PpsA is a type I polyketide synthase involved in making phthiocerol and phenolphthiocerol, and the target here may be a single domain of it. The site spans helices and adjoining loops, mixing aromatic, aliphatic and acidic side chains.

The target sequence: MAKNISAEEAQKWLIEEIAQRVGVAPSEVPADQYFDELDLDSTQALIIAGEMESWLGFELGTTALWYHPTIEALAAHIAEESQKHTAAA

The starting binder, an antibody Fv: VH: QVQLVQSGAEVKKPGASVKVSCKASGYTSWLTLYNWMRQAPGQGLEWMGWITALDGSTKYADKFQGRVTFTLDTSISTAYMELSRLRSDDTAVYYCARQPRNDERSPLYWGQGTLVTVSS VL: DVVMTQSPLSLPVTLGQPASISCRSSQSLLDSDGDNYLHWYLQKPGQSPQLLIYKASNRASGVPDRFSGSGSGTDFTLKISRVEAEDVGVYYCMQSLELPLTFGQGTKLEIK

The two are predicted to dock like this:
């Protein structure tokens, strides 16, 4: 079941998940830096993306991280997509 | 900054396959798309598709679906394009071009091109 | 697919004179982030395309300031204030907002 979430909710989820995986406090995760500058490798990024898709109930696609390469940008995209997926039902 | 060096020109007969390599140097990021284009003699540019460095996922333009395969060897920063069942109208210069992170919104950074000639 | 239409397709210019190339898209290239995903390339004879202008109006590194881009939405223009001999080649516009990536037909600039 697809979720309708806000950009703020998506950003919080991403910050907390990334912070846990890289071993820092959430306040140390910059939302405006590129994902490949956050001490994440591609495997970790794929795991996080898969967990996010499971939480959302819909797919983001493999280019989402490229088109929206910061936490802030991806969170805004997720919020827009969640409205589309819940409105279409 | 980033240089893309492609493999040399090839001459093929109809029905054969060709595999063009594209080696990146100077810049590596898993947030990179490698695009493939071609340009037939005297013609404009045609997008063939891309492969993502993230997980090797591909998108092929409809015209090439079923005949083209993109692969990537991240250990040597090299992308490959293989086009099968070649026809004479596949004669073209084939370009790889990378797109870094979308935030740079940078254009395609093009390799030098690889001429593939298909003749009987 | 987003169709990109350039005009003119052939552009003979006298050295030192201005040149202007138009590019139109079949749909808006303006994204919700306020940027237009329209880029200009020059393919000099025997070379691969090289970037001139990205996101409608931003000059790429090393591009002379006689090149400028303008426009938004569906109508875009590349201008060369004073054409020099090294400007000869084929100019392409390209959109990167949607897949497939699509190019204009090309504008061949020649010195007459």
């Amino acid at each position: 079941m697809a979720k309708n979430i806000s950009a703020e909710e998506a950003q919080k989820w991403l910050i907390e998940e990334i912070a846990q995986r890289v071993g820092v406090a959430p306040s140390e995760v910059p939302a405006d830096q590129y994902f490949d500058e956050l001490d994440l490798d591609s495997t970790q990024a794929l795991i996080i993306a898969g967990e996010m898709e499971s939480w959302l109930g819909f797919e983001l696609g493999t280019t989402a991280l490229w088109y929206h390469p910061t936490i802030e940008a991806l969170a805004a995209h997720i919020a827009e997509e969640s409205q589309k997926h819940t409105a279409a039902a | 900054q980033v240089q893309l060096v492609q493999s040399g020109a090839e001459v093929k007969k109809p029905g054969a396959s060709v595999k063009v390599s594209c080696k990146a140097s100077g810049y590596t990021s898993w947030l990179t798309l490698y695009n493939w284009m071609r340009q037939a003699p005297g013609q404009g540019l045609e997008w063939m598709g891309w492969i993502t460095a993230l997980d090797g996922s591909t998108k092929y333009a409809d015209k090439f679906q079923g005949r083209v395969t993109f692969t990537l060897d991240t250990s040597i920063s090299t992308a490959y394009m293989e086009l099968s069942r070649l026809r004479s109208d596949d004669t073209a210069v084939y370009y790889c071009a990378r797109q870094p992170r979308n935030d740079e919104r940078s254009p395609l950074y093009w390799g030098q091109g690889t001429l593939v000639t298909v003749s009987s | 697919d987003v169709v990109m239409t350039q005009s003119p397709l052939s552009l003979p210019v006298t050295l030192g004179q201005p040149a202007s190339i138009s590019c139109r898209s079949s749909q808006s290239l303006l994204d919700s982030d306020g940027d237009n995903y329209l880029h200009w390339y020059l393919q000099k004879p025997g070379q691969s395309p090289q970037l001139l202008i990205y996101k409608a109006s931003n000059r790429a590194s090393g591009v002379p300031d006689r090149f400028s881009g303008s426009g938004s939405g569906t109508d875009f223009t590349l201008k060369i204030s004073r054409v020099e001999a090294e400007d000869v080649g084929v100019y392409y516009c390209m959109q990167s907002l949607e897949l497939p990536l699509t190019f204009g037909q090309g504008t061949k600039l020649e010195i007459k």

All structures and outcomes here are model predictions, and none comes from an experiment. Residues are numbered sequentially along each chain, without an antibody scheme. Each trial makes one swap in the best design so far, called the reference, and is ranked against it.

What happens with heavy-chain R101S, where arginine lies against target Y34 and forms salt bridges with D36 and E37? The variant is less likely to bind, by the model. It cannot be placed reliably, but serine presumably gives up those contacts and offers nothing in return.

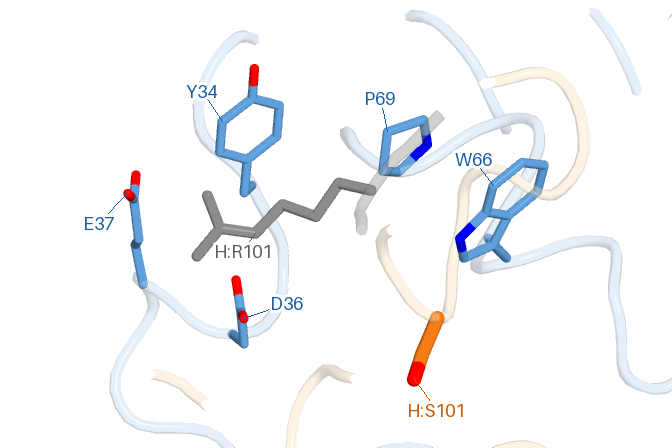
Heavy-chain R101S is overlaid on the earlier pose, with the old side chain gray, the new one orange, and target Y34, D36, E37, W66 and P69 blue. These views use one predicted model apiece and draw its polar contacts as dashes; the text goes by what most predictions agree on, which may be fewer bonds.

How does heavy-chain Q99G fare, given that glutamine touches target W66 and makes a backbone hydrogen bond to it? The model finds binding about as likely, so the reference stays. Glycine keeps no consistent contact, while heavy-chain D55 picks up target T62, perhaps offsetting the loss.

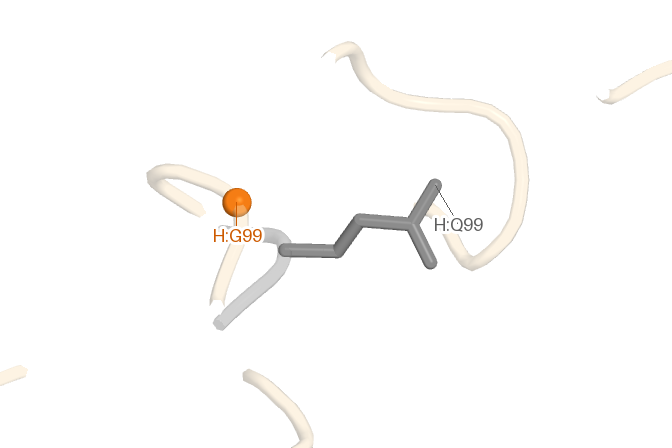
Heavy-chain Q99G is overlaid on the new pose, with no target residue near enough to draw.

Heavy-chain L54 rests on target S42 and L46, so what does L54F do? It makes binding less likely, by the model. No dependable pose emerges, though a rigid ring may fit this helical surface less well than leucine.

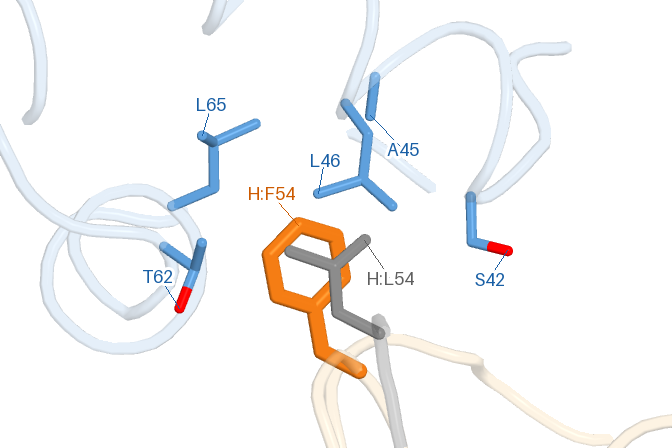
Heavy-chain L54F appears with target S42, A45, L46, T62 and L65.

What about heavy-chain L33T, at a leucine that leans on target W66? By the model, this design is less likely to bind. Its placement is uncertain, but the shorter, more polar threonine probably covers the tryptophan poorly.

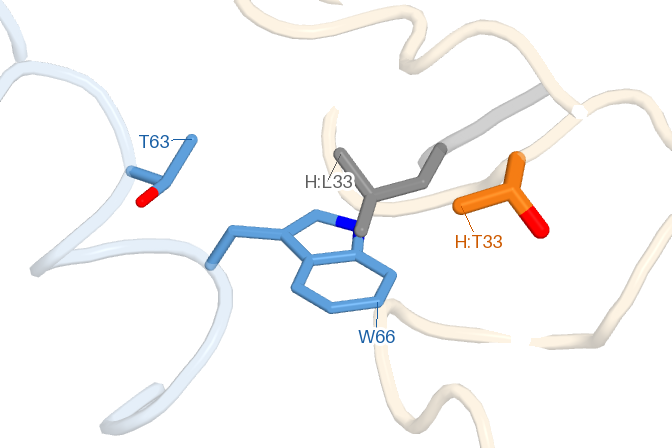
Heavy-chain L33T appears with target T63 and W66.

Heavy-chain N102 also touches target W66, so what follows from N102G? The model rates it more likely to bind, and it becomes the reference. Glycine makes a backbone-to-backbone hydrogen bond with W66, and heavy-chain E104 gains contact with target W66 and Y67. Having no side chain may let the CDR-H3 loop bend closer.

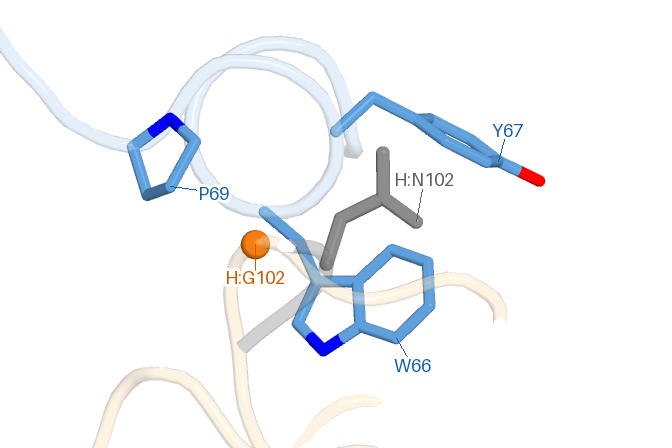
Heavy-chain N102G appears with target W66, Y67 and P69.

Does heavy-chain S57V matter, when serine only grazes target T62? The predicted chance of binding hardly moves, and serine stays. Valine meets target T63 while heavy-chain E104 loses target Y67, possibly an even trade.

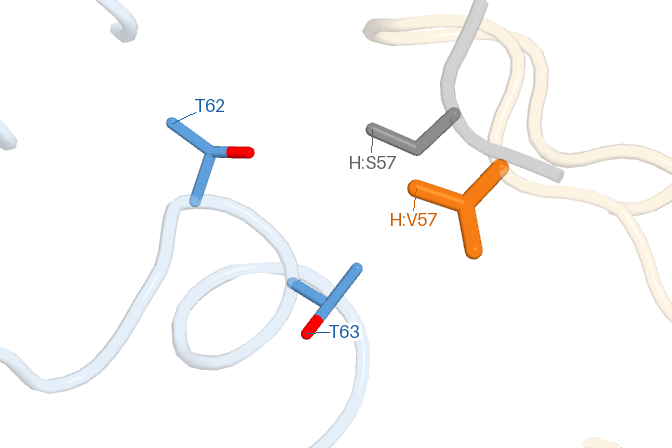
Heavy-chain S57V appears with target T62 and T63.

What of heavy-chain R101M, with arginine now against target Y34, D36 and P69 and salt-bridged to D36 and E37? Binding becomes far less likely, by the model. There is no trustworthy pose, but a flexible, neutral side chain would forfeit the charge pairing without obvious compensation.

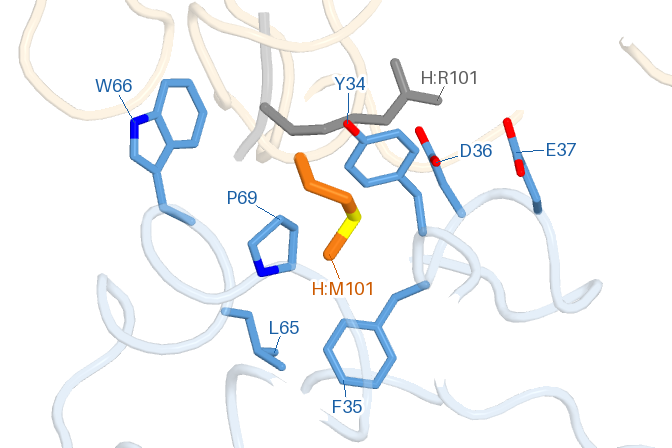
Heavy-chain R101M appears with target residues including Y34, D36, E37 and P69.

How does heavy-chain R101I do in place of those same contacts? The model judges it less likely to bind. Its pose is unresolved, and hydrophobicity alone seems a poor substitute for the salt bridges.

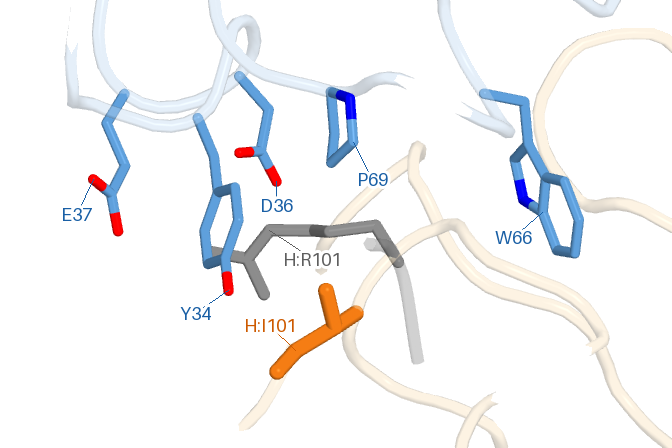
Heavy-chain R101I appears with target Y34, D36, E37, W66 and P69.

And heavy-chain R101W, which puts an aromatic ring where arginine meets target Y34 and the acidic pair? This variant is far less likely to bind, by the model. It finds no convincing placement, perhaps because tryptophan adds awkward bulk while removing the charge.

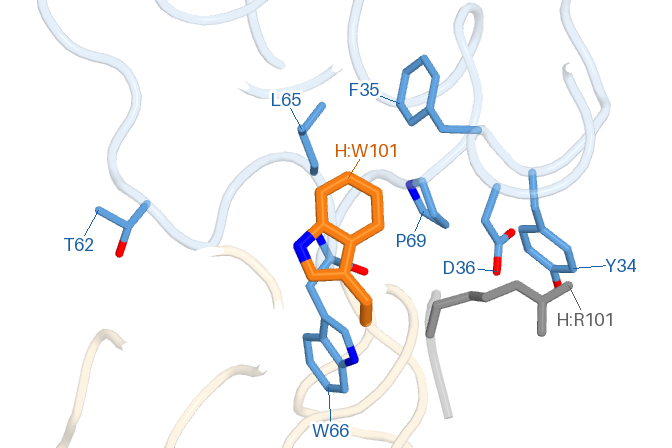
Heavy-chain R101W is overlaid on the earlier pose, near target residues including Y34, D36, W66 and P69.

What does heavy-chain R101P do at this salt-bridging arginine? By the model, it is more likely to bind, and it is carried forward alongside N102G. Proline sits against target Y34, W66 and P69. Heavy-chain W30 gains target L65 and heavy-chain Q99 makes a backbone hydrogen bond to target W66, while heavy-chain E104 loses target W66 and Y67. The salt bridges are therefore dispensable. Proline's compact ring may compensate by fixing the loop's backbone in a suitable shape, which the other replacements cannot do.

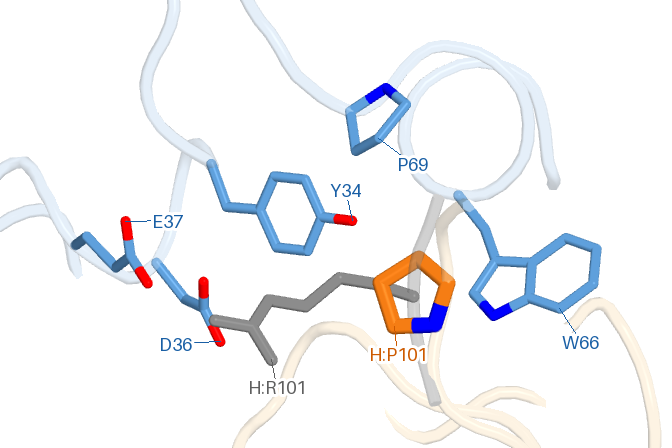
Heavy-chain R101P appears with target Y34, D36, E37, W66 and P69.

What if heavy-chain L33K brings a charge to the leucine's spot on target W66? The model makes this one less likely to bind. Lysine still touches W66, but the surroundings shift. Heavy-chain L31 and G102 gain contacts, while heavy-chain S29, W30 and L54 lose theirs with target D36, L65 and S42, respectively. These mixed changes give no clear explanation, though partly burying a charge may be costly.

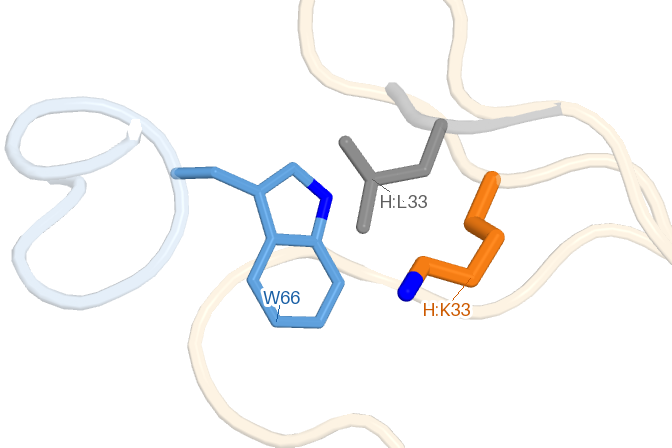
Heavy-chain L33K appears with target W66.

Heavy-chain P100 only brushes target W66, so what comes of P100Y? Binding is about equally likely, by the model, and the reference holds. Tyrosine also just skims W66, suggesting that this side chain contributes little. Heavy-chain L31 gains a backbone hydrogen bond to target W66, and heavy-chain W30 loses target L65.

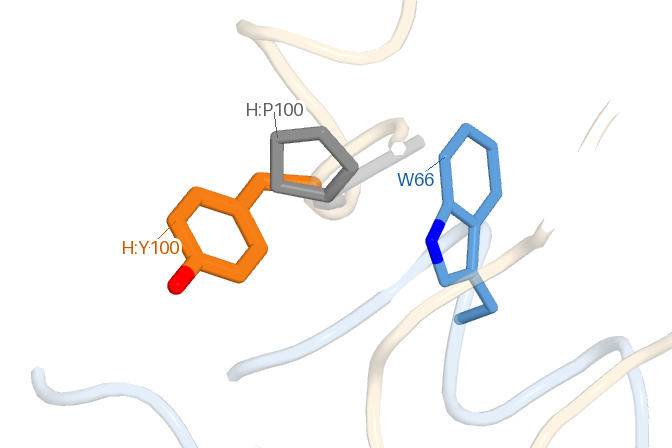
Heavy-chain P100Y appears with target W66.

What happens with heavy-chain W30V, where tryptophan contacts target F35, D36, D41, S42, A45 and L65 and hydrogen-bonds to the L40 backbone? The model finds binding far less likely. The pose is uncertain, but valine probably cannot span that patch, and its side chain has no hydrogen-bond donor.

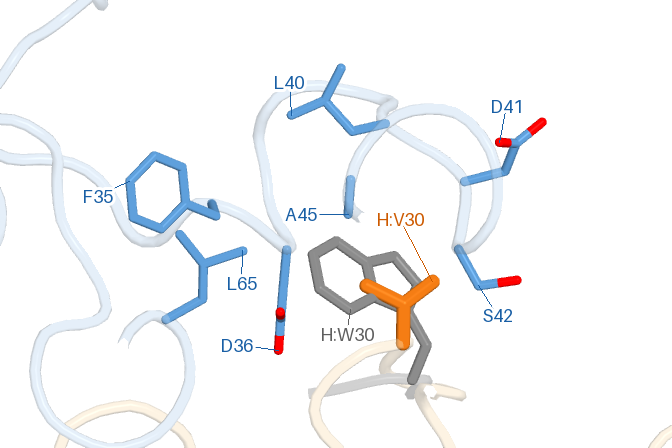
Heavy-chain W30V appears with target residues including F35, D36, L40 and S42.

How about heavy-chain T52F, at a threonine that scarcely reaches target T63? This design is far more likely to bind, by the model, and takes over as the reference. Phenylalanine lies against target T62, T63 and W66. Heavy-chain R105 also gains target W66, while heavy-chain D55 loses target L46. The ring likely fills space that threonine leaves open beside the target's tryptophan.

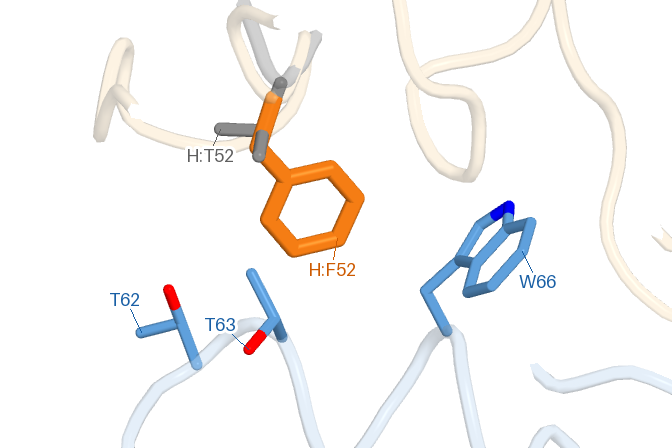
Heavy-chain T52F appears with target T62, T63 and W66.

In this reference, what does heavy-chain W30I do to the tryptophan's hold on target F35, D36, L40, D41, S42 and A45? It leaves the design far less likely to bind, by the model. Isoleucine keeps only S42. Heavy-chain L31 also loses target D36, and heavy-chain R105 loses a hydrogen bond to the target Y67 backbone. A medium-sized hydrophobic side chain apparently lacks the reach.

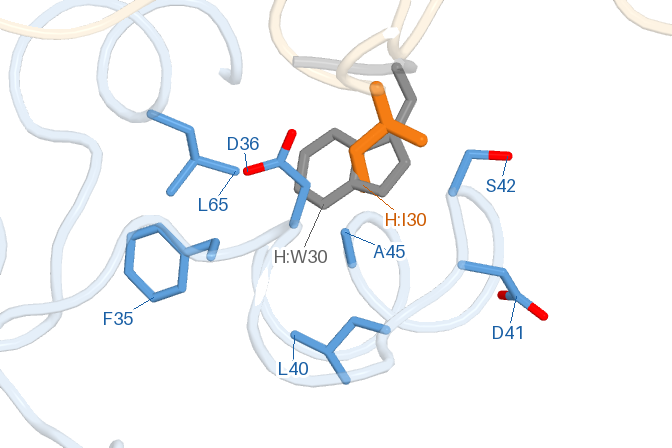
Heavy-chain W30I appears with target residues including F35, L40, S42 and A45.

And heavy-chain W30A, which offers that same patch a methyl group? Binding is again far less likely, by the model. Alanine merely grazes target S42, and heavy-chain P101 loses target Y34. Like valine and isoleucine, it probably misses both tryptophan's broad surface and its hydrogen bond.

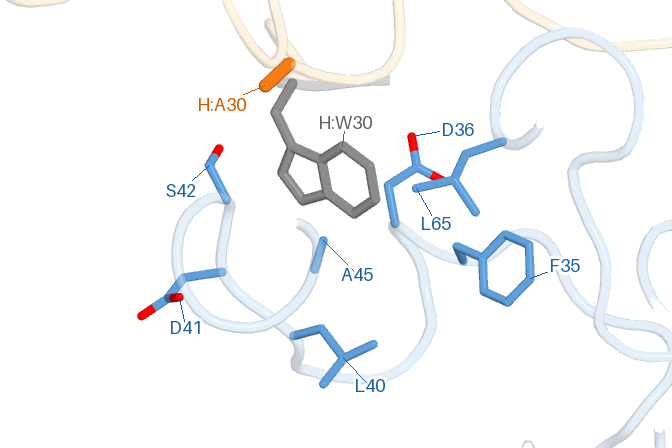
Heavy-chain W30A appears with target residues including F35, L40, S42 and A45.

What does heavy-chain F52Y change by adding a hydroxyl to the ring on target T62, T63 and W66? The model rates it about as likely to bind, so phenylalanine stays. Tyrosine keeps those contacts and adds a hydrogen bond to the T62 backbone, which may only repay the cost of taking the hydroxyl out of water.

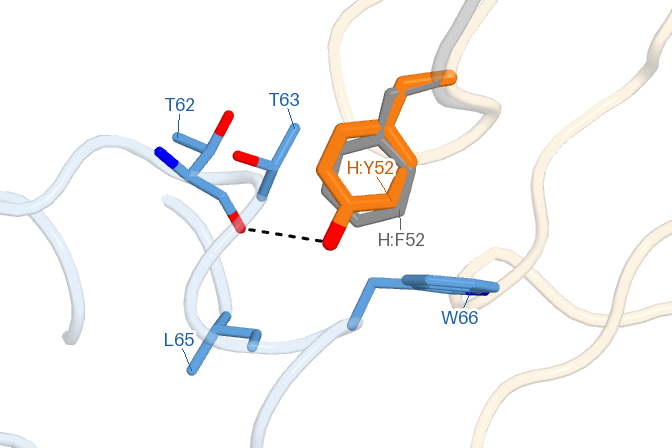
Heavy-chain F52Y appears with target T62, T63, L65 and W66.

The best design of the series carries heavy-chain T52F, R101P and N102G. By the model, it is far more likely to bind than the start, and its interface is predicted with confidence.

Its sequence: VH: QVQLVQSGAEVKKPGASVKVSCKASGYTSWLTLYNWMRQAPGQGLEWMGWIFALDGSTKYADKFQGRVTFTLDTSISTAYMELSRLRSDDTAVYYCARQPPGDERSPLYWGQGTLVTVSS VL: DVVMTQSPLSLPVTLGQPASISCRSSQSLLDSDGDNYLHWYLQKPGQSPQLLIYKASNRASGVPDRFSGSGSGTDFTLKISRVEAEDVGVYYCMQSLELPLTFGQGTKLEIK

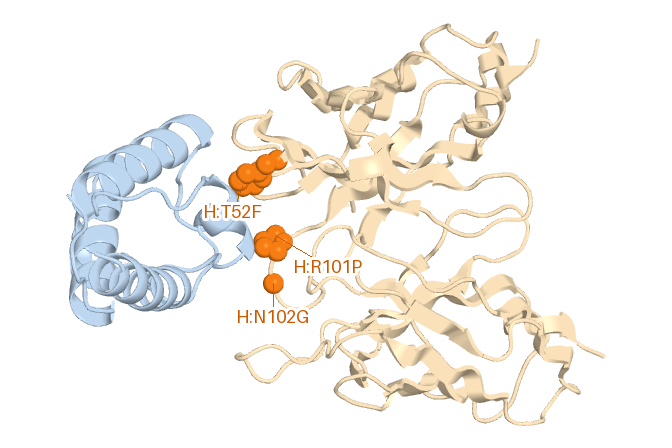
The whole final complex shows the target in pale blue, the binder in pale orange, and side chains that differ from the start as orange spheres.

The predictions favor an interface carried by the heavy chain, with no light-chain contacts in the final model. One anchor is tryptophan at heavy-chain 30, spread over the patch around target F35 and S42 and hydrogen-bonded to the L40 backbone. The other is target W66, surrounded by heavy-chain L31, L33, F52, Q99, P101 and R105. Around it, the favored heavy-chain choices are leucine at 33, phenylalanine or tyrosine at 52, and proline and glycine at 101 and 102, probably for the loop shape they allow.

The swaps tried at heavy-chain 57, 99 and 100 make little difference. On that same chain, the predictions argue against shrinking W30, putting a polar or charged residue at 33, enlarging L54 to phenylalanine, or using serine, methionine, isoleucine or tryptophan at 101.